# Nanobody variants against the FAD-binding domain of yeast NADH-cytochrome b5 reductase 1

The target was the FAD-binding FR-type domain of NADH-cytochrome b5 reductase 1 from *Saccharomyces cerevisiae*.

Target sequence: NDFQSFPLVEKTILTHNTSMYKFGLPHADDVLGLPIGQHIVIKANINGKDITRSYTPTSLDGDTKGNFELLVKSYPTGNVSKMIGELKIGDSIQIKGPRGNYHYE

Starting nanobody, numbered sequentially: QLQLVESGGGLVQAGGSMRLSCAASGFTGNFFMGWHRQAPGKQRELVAKIYNKYTDYDDSVKGRFTISRDNTKNTVYLQMNSLKVEDTAVYYCAATVIKGYGSETYWGQGTQVTVSS

Computed backbone of the complex, before any changes:
């Protein structure tokens, strides 16, 4: 239920519409803790409305401390992917997670 | 209470070096710290910022200035090398607390750096 905000700390442009985004965590040894097959939910306020979309961070063993990474393709009609593409270093996103598509037994 | 205290400023000859320190107290949670400067007659501008191990610099100081943080002392430093007369300014420590869609910035009192030719 609770969204937390983390700042963009690095952006690497890969193609004209696809970039790798690295978001910082408060401490250098923090990890996001996202199991494989799960995702986070990103919230953006667009024209006064909160819109959410699910994203699966790119995980790198040993290299994901203090940050998490998203590979994001910007779509002309996308709301959240467009917002991410407009972020500057130091701007924050709101995330909640992890989320998975499975049933508890 | 939240408090930022700068030290280390003064007079230095062009080409010289100087290190600024900023002691932070009362700041917890999700925030980043940085240095800004204000030259006479100009607006305050970002110099450098640090968030855990991640740093970002204004282009005018890249390669000359280094920001660092000592978490055991809750202190942020700005190492300034190859100083130019254009670096003359009051330097302010800042802490920016990250909230929702926005942020709130707290400022120190400033420390004067004067670079003479």
């Amino acid at each position: 239920n609770d969204f937390q905000s983390f700042p963009l700390v690095e952006k690497t442009i890969l193609t004209h519409n696809t970039s790798m985004y690295k978001f910082g965590l408060p401490h250098a040894d923090d990890v996001l803790g996202l199991p494989i097959g799960q995702h986070i939910v990103i919230k953006a306020n667009i024209n006064g409305k909160d819109i959410t979309r699910s994203y699966t961070p790119t995980s790198l063993d040993g290299d994901t401390k203090g940050n998490f990474e998203l590979l994001v393709k910007s779509y002309p009609t996308g709301n959240v992917s467009k917002m991410i593409g407009e972020l500057k270093i130091g701007d924050s996103i709101q995330i909640k997670g992890p989320r998975g598509n499975y049933h508890y037994e | 209470q939240l408090q930022l205290v700068e030290s280390g400023g003064g007079l230095v000859q062009a080409g010289g070096s100087m290190r600024l320190s900023c002691a932070a107290s009362g700041f917890t949670g999700n925030f980043f710290m940085g240095w800004h400067r204000q030259a006479p007659g100009k607006q305050r501008e970002l110099v450098a910022k640090i968030y855990n191990k991640y740093t970002d610099y204004d282009d005018s100081v890249k390669g000359r200035f280094t920001i660092s943080r000592d978490n055991t002392k809750n202190t942020v430093y700005l190492q300034m090398n190859s100083l130019k007369v254009e670096d003359t300014a009051v330097y302010y420590c800042a802490a920016t607390v990250i909230k929702g869609y926005g942020s709130e910035t707290y400022w120190g009192q400033g420390t004067q750096v004067t670079v003479s030719s």

All structures and binding effects here were computed, and confirming them would take experiments.

## Design 1

Mutating the nanobody's lysine 49 to serine, tyrosine 54 to histidine and isoleucine 98 to histidine was predicted to be damaging. Lys49 had hydrogen-bonded to the target backbone at Ile89, a reach serine probably could not match. Tyr54 had lain against target Val9, Lys22 and Asn67, and Ile98 against target Ser5 and Pro7. The variant could not be placed reliably, leaving each mutation's share unclear.

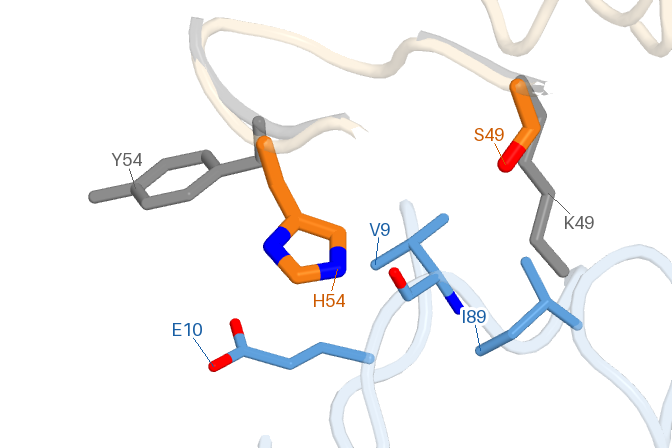
Tyrosine 54 to histidine and lysine 49 to serine near target Val9, Glu10 and Ile89, with the old binder superposed on the new pose (old side chains gray, new orange, target blue). Throughout, dashed lines are the polar contacts of just the one model drawn; only those that persist from model to model count as bonds in the text.

## Design 2

Changing aspartate 56 to tyrosine and tyrosine 101 to serine was expected to hurt the starting design. Asp56 had only grazed target Ile89, but Tyr101 in CDR3 had covered target Lys43, Ala44 and Asn45 and hydrogen-bonded to Asp50 and Gln94. No dependable pose emerged, perhaps because this arrangement relied on the ring at 101.

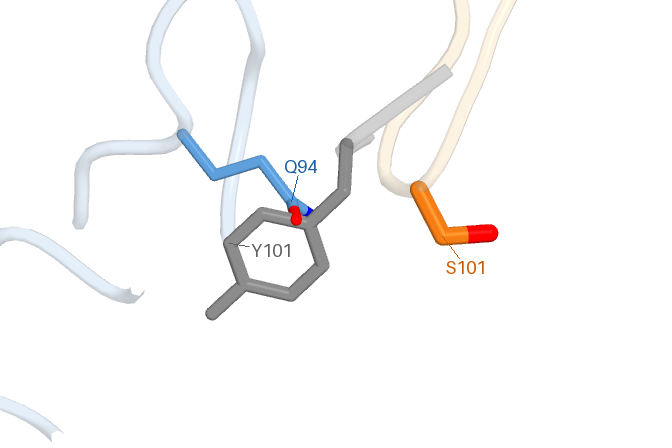
Tyrosine 101 to serine near target Gln94, with the old binder superposed on the new pose.

## Design 3

The combination of tyrosine 54 to phenylalanine, lysine 99 to serine and tyrosine 101 to tryptophan underperformed in silico. Lys99 had scarcely met target Ser5, whereas both tyrosines had made hydrogen bonds, Tyr54 to target Asn67 and Tyr101 to target Asp50 and Gln94. Keeping both positions aromatic was not enough, though the new geometry was too uncertain to show why.

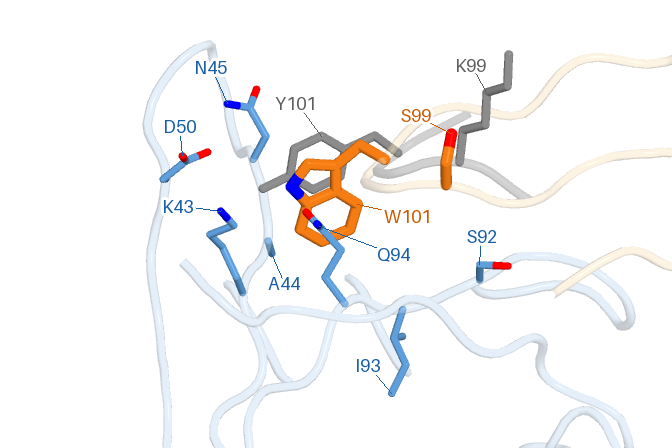
Tyrosine 101 to tryptophan and lysine 99 to serine, with target residues including Lys43, Asp50 and Gln94.

## Design 4

With asparagine 52 to tryptophan and tyrosine 101 to threonine, the modelled interface deteriorated, and the starting sequence remained the working design. Asn52 in CDR2 had hydrogen-bonded to the target backbone at Leu25 and Gly66. A bulky indole may have fitted poorly between those loops, and threonine could hardly cover the same surface as Tyr101, but there was no trustworthy pose to check either idea.

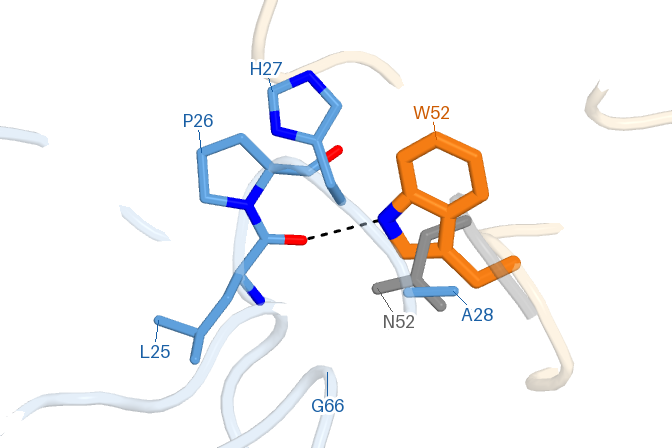
Asparagine 52 to tryptophan beside target Leu25 through Ala28 and Gly66.

## Design 5

Together, tyrosine 54 to phenylalanine, isoleucine 98 to tyrosine and glutamate 104 to serine were predicted to be highly advantageous, and this became the working design. Ile98 had rested on target Ser5 and Pro7. Tyr98 lay against Pro7 and Ser92 and added a hydrogen bond to the target backbone at Gly90, pairing a ring suited to proline with a polar tip. Phe54 gave up the hydrogen bond to target Asn67 but kept the old packing and extended it to Glu10. Position 104 made no consistent contact before or after.

The whole nanobody also shifted. Its Asn30 exchanged a hydrogen bond to the target backbone at Ser5 for bonds at Leu25 and Pro26, while its Tyr51 lost packing against those last two residues. Tyr98 seemed the likeliest contributor, although no variant isolated it.

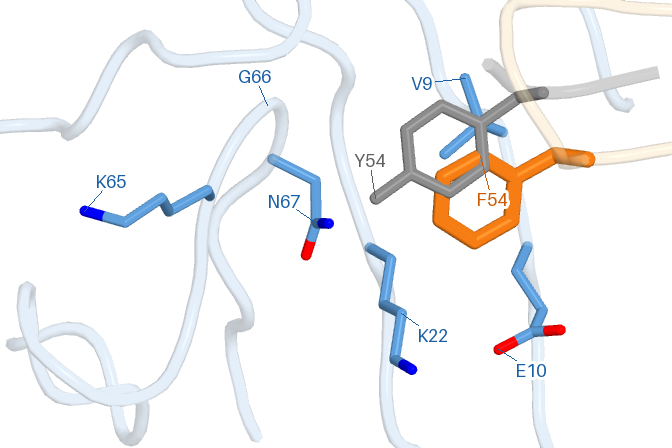
Tyrosine 54 to phenylalanine, with target residues including Val9, Glu10, Lys22 and Asn67.

## Design 6

Glycine 29 to histidine, asparagine 30 to tyrosine and tyrosine 98 to isoleucine were expected to hurt the new working design badly. Gly29 had been marginal to the interface, but Asn30 had held the target loop at Leu25 and Pro26, and Tyr98 had bonded to target Gly90. Disturbing CDR1 and CDR3 anchors at once could explain why no convincing complex was obtained.

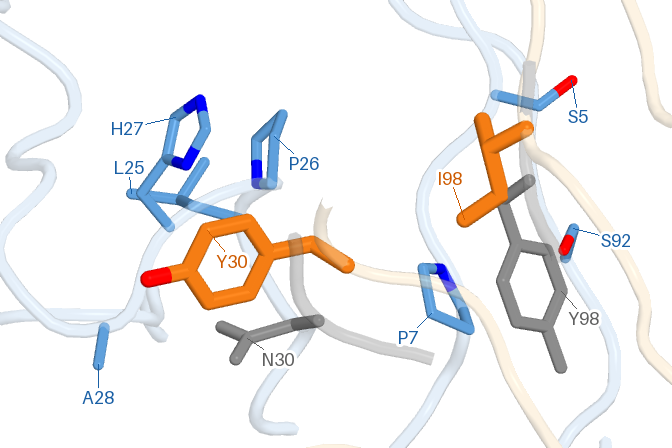
Asparagine 30 to tyrosine and tyrosine 98 to isoleucine, with target residues including Pro7, Leu25, Pro26 and Ser92.

## Design 7

Pairing lysine 49 to leucine with tyrosine 98 to leucine was predicted to be very harmful. The old side chains had hydrogen-bonded to the target backbone at neighbouring residues, Ile89 and Gly90. A leucine side chain cannot donate such a bond, which suggested that hydrophobic bulk alone was insufficient here, though the variant's placement was unresolved.

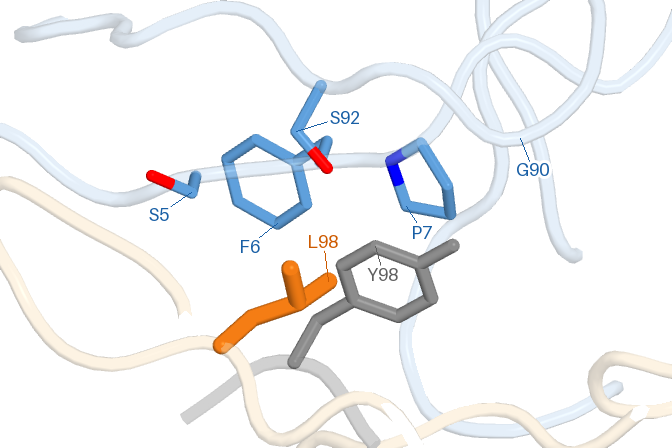
Tyrosine 98 to leucine near target Ser5 through Pro7, Gly90 and Ser92.

## Design 8

Tyrosine 51 to tryptophan with tyrosine 101 to histidine was predicted to be tolerated, leaving things about level, and was not carried forward. Trp51 kept the packing against target Pro7, Val9 and Gly24 but lost a hydrogen bond to the Leu25 backbone. His101 retained the main-chain bond to target Ser5 and added hydrogen bonds to Phe3 and Gln94, while the nanobody's Gly102 lost its own bond to Ser5. The gains and losses may have cancelled.

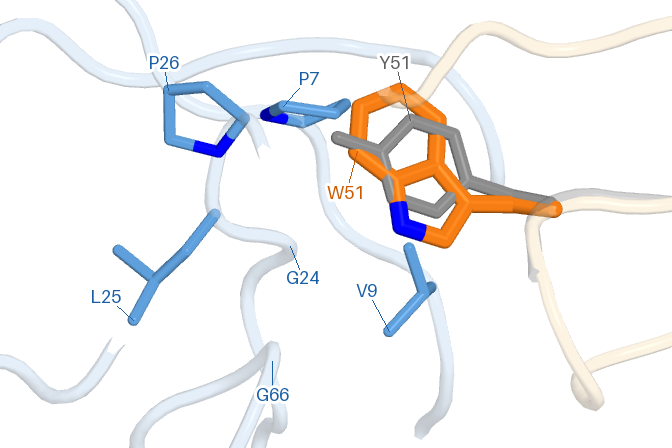
Tyrosine 51 to tryptophan, with target residues including Pro7, Val9, Gly24 and Leu25.

## Design 9

After glycine 29 to histidine, phenylalanine 32 to tryptophan and tyrosine 98 to phenylalanine, the modelled interface deteriorated sharply. His29 now leaned on target Pro26 and His27, and Trp32 added target Pro7 to the contacts Phe32 had made. Phe98 still met target Pro7 and Ser92 but, lacking the hydroxyl, lost the bond to Gly90.

The nanobody's Asn30 also dropped its bonds to target Leu25 and Pro26 and returned to Ser5, as in the starting design. The Tyr98 hydroxyl may therefore have helped hold the shifted pose, although the bulkier CDR1 residues could also have been responsible.

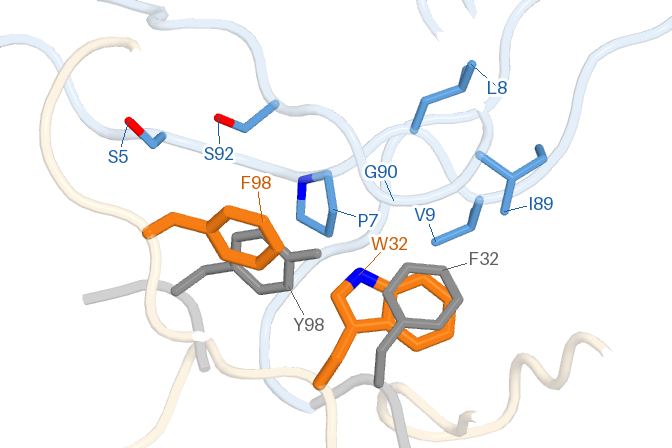
Phenylalanine 32 to tryptophan and tyrosine 98 to phenylalanine, with target residues including Pro7, Val9, Gly90 and Ser92.

## Design 10

A design carrying aspartate 56 to tyrosine and tyrosine 98 to threonine greatly underperformed in silico. Asp56 had sat against target Ile89, and Tyr98 had spanned target Pro7, Gly90 and Ser92. The new contacts could not be assigned, but threonine was probably too short to bridge that patch.

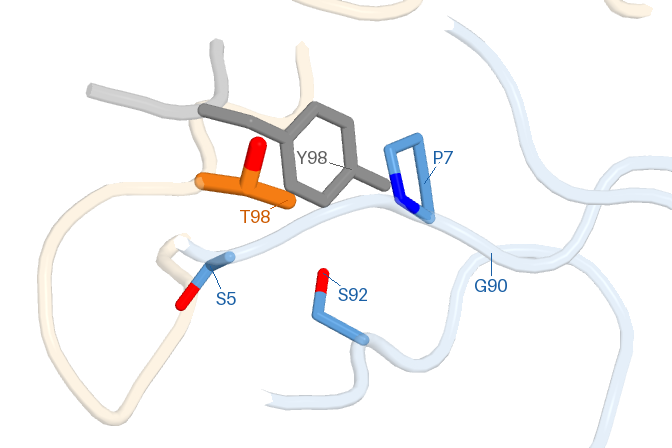
Tyrosine 98 to threonine near target Ser5, Pro7, Gly90 and Ser92.

## Design 11

Mutating asparagine 30 to valine and aspartate 56 to valine was predicted to be severely damaging. Asn30 had engaged target Leu25, Pro26 and His27, and Asp56 target Ile89. No reliable binding mode was found. At position 30, short, branched valine may have offered neither the amide's hydrogen bonding nor enough reach to compensate.

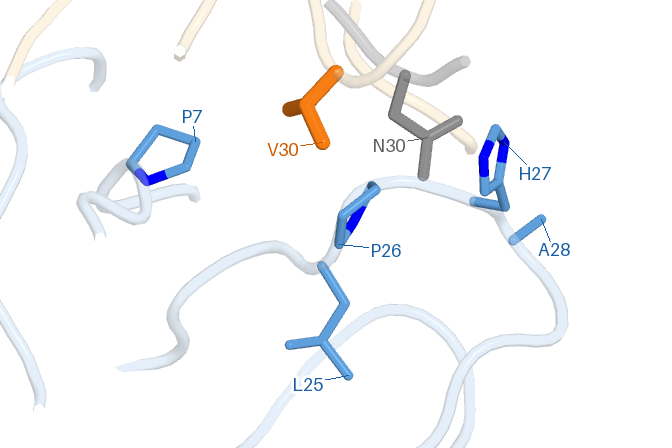
Asparagine 30 to valine near target Pro7 and Leu25 through Ala28.

## Design 12

Lysine 49 to leucine plus phenylalanine 54 to glutamate was expected to hurt considerably, so design 5 stayed the working design. The first mutation again removed the amine that had bonded to target Ile89. The second put a charge where a ring had covered target Val9, Glu10, Lys22 and Asn67. Glutamate might pair with Lys22 but would suit Val9 and Glu10 poorly, and the pose was too doubtful to settle the matter.

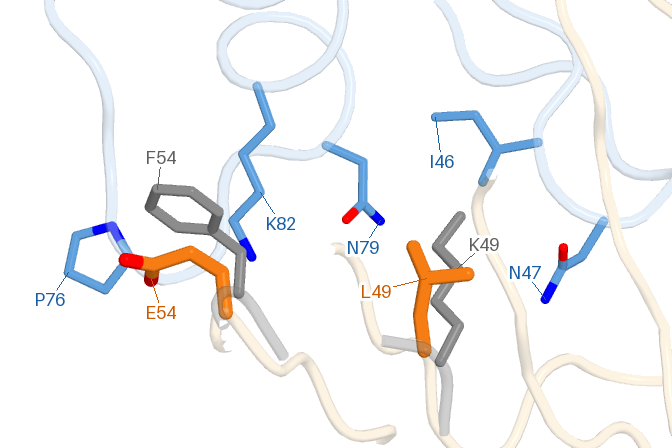
Phenylalanine 54 to glutamate and lysine 49 to leucine, with target Ile46, Asn47, Pro76, Asn79 and Lys82 and the old binder superposed on the new pose.

## Design 13

Aspartate 56 to tyrosine and tyrosine 101 to serine were predicted to be slightly helpful, and both entered the working design. Tyr56 kept the contact with target Ile89, plausibly a better partner for a ring than for a carboxylate. Ser101 lost the packing against target Gln94 but preserved the main-chain bond to Ser5.

The same pair had underperformed in design 2, where Tyr101 began with extensive side-chain contacts. In the shifted pose most of those were already gone, which probably made its ring dispensable.

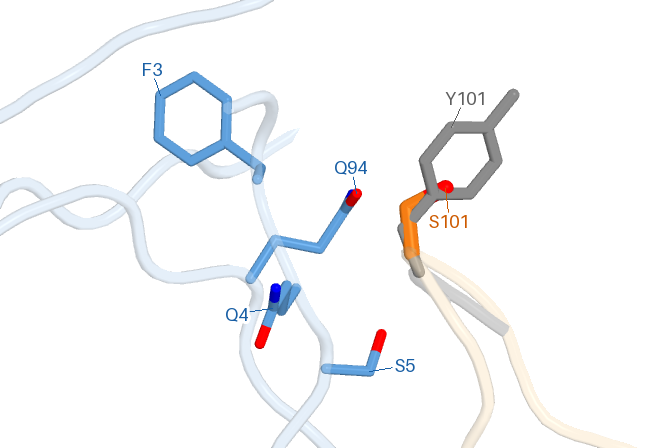
Tyrosine 101 to serine near target Phe3, Gln4, Ser5 and Gln94.

## Design 14

With asparagine 30 to methionine and tyrosine 56 to leucine, the variant outperformed the working design in silico and replaced it. Met30 surrendered the hydrogen bonds to target Leu25 and Pro26 and instead nestled against those residues, Gln4 and Phe6. Its long, flexible side chain may have fitted where valine and tyrosine could not. Leu56 stayed on target Ile89.

Elsewhere, the nanobody's Tyr51 gained packing against target Leu25, its Tyr98 closed onto target Gly90, and its Gly100 backbone bonded to target Gln4. Neither mutation could be credited alone.

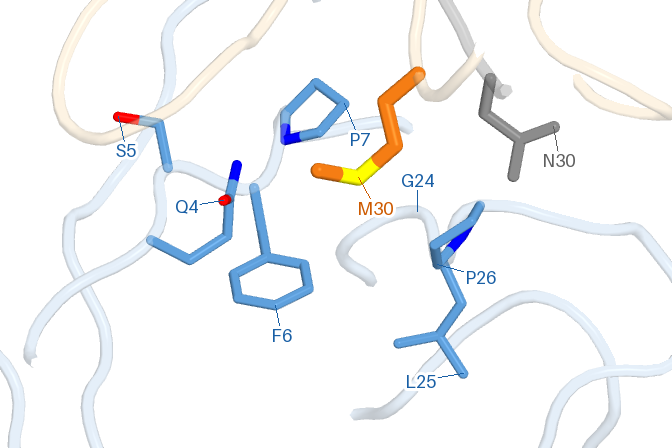
Asparagine 30 to methionine near target Gln4 through Pro7 and Gly24 through Pro26, with the old binder superposed on the new pose.

## The final design and what the predictions favored

Design 14 ranked best overall, far above the start, with a moderately confident predicted interface. It differed from the start by Met30, Phe54, Leu56, Tyr98, Ser101 and Ser104.

Final sequence: QLQLVESGGGLVQAGGSMRLSCAASGFTGMFFMGWHRQAPGKQRELVAKIYNKFTLYDDSVKGRFTISRDNTKNTVYLQMNSLKVEDTAVYYCAATVYKGSGSSTYWGQGTQVTVSS

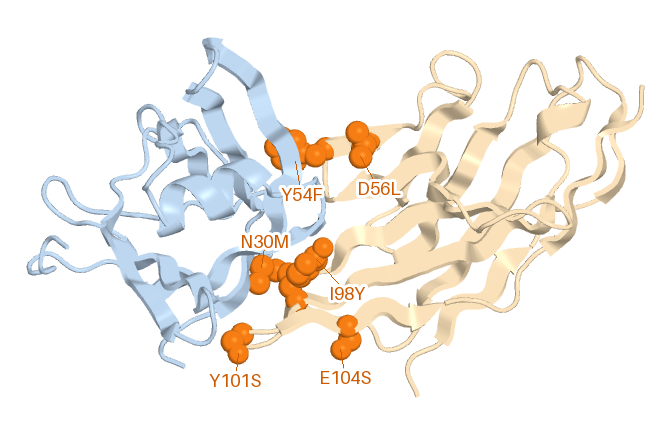
The final complex, with the target pale blue, the nanobody pale orange and side chains that differ from the start as orange spheres.

The predictions favored aromatic cover over the target strand bearing Pro7 and Val9, supplied by nanobody Phe32, Tyr51, Phe54 and Tyr98. They also favored hydrogen-bond donors able to reach the target backbone, notably Lys49 to Ile89 and Tyr98 to Gly90. Around this core, the best design had a flexible hydrophobic residue at nanobody position 30, a hydrophobic one at 56 and a small polar one at 52. Nanobody residues 100 to 102 held target Ser5 through their main chain, so serine sufficed at 101 in this pose.

The predictions argued against replacing Lys49 or Tyr98, and against glutamate at 54, tryptophan at 52, or valine or tyrosine at 30. Because mutations always came in groups, each of these preferences remained an inference.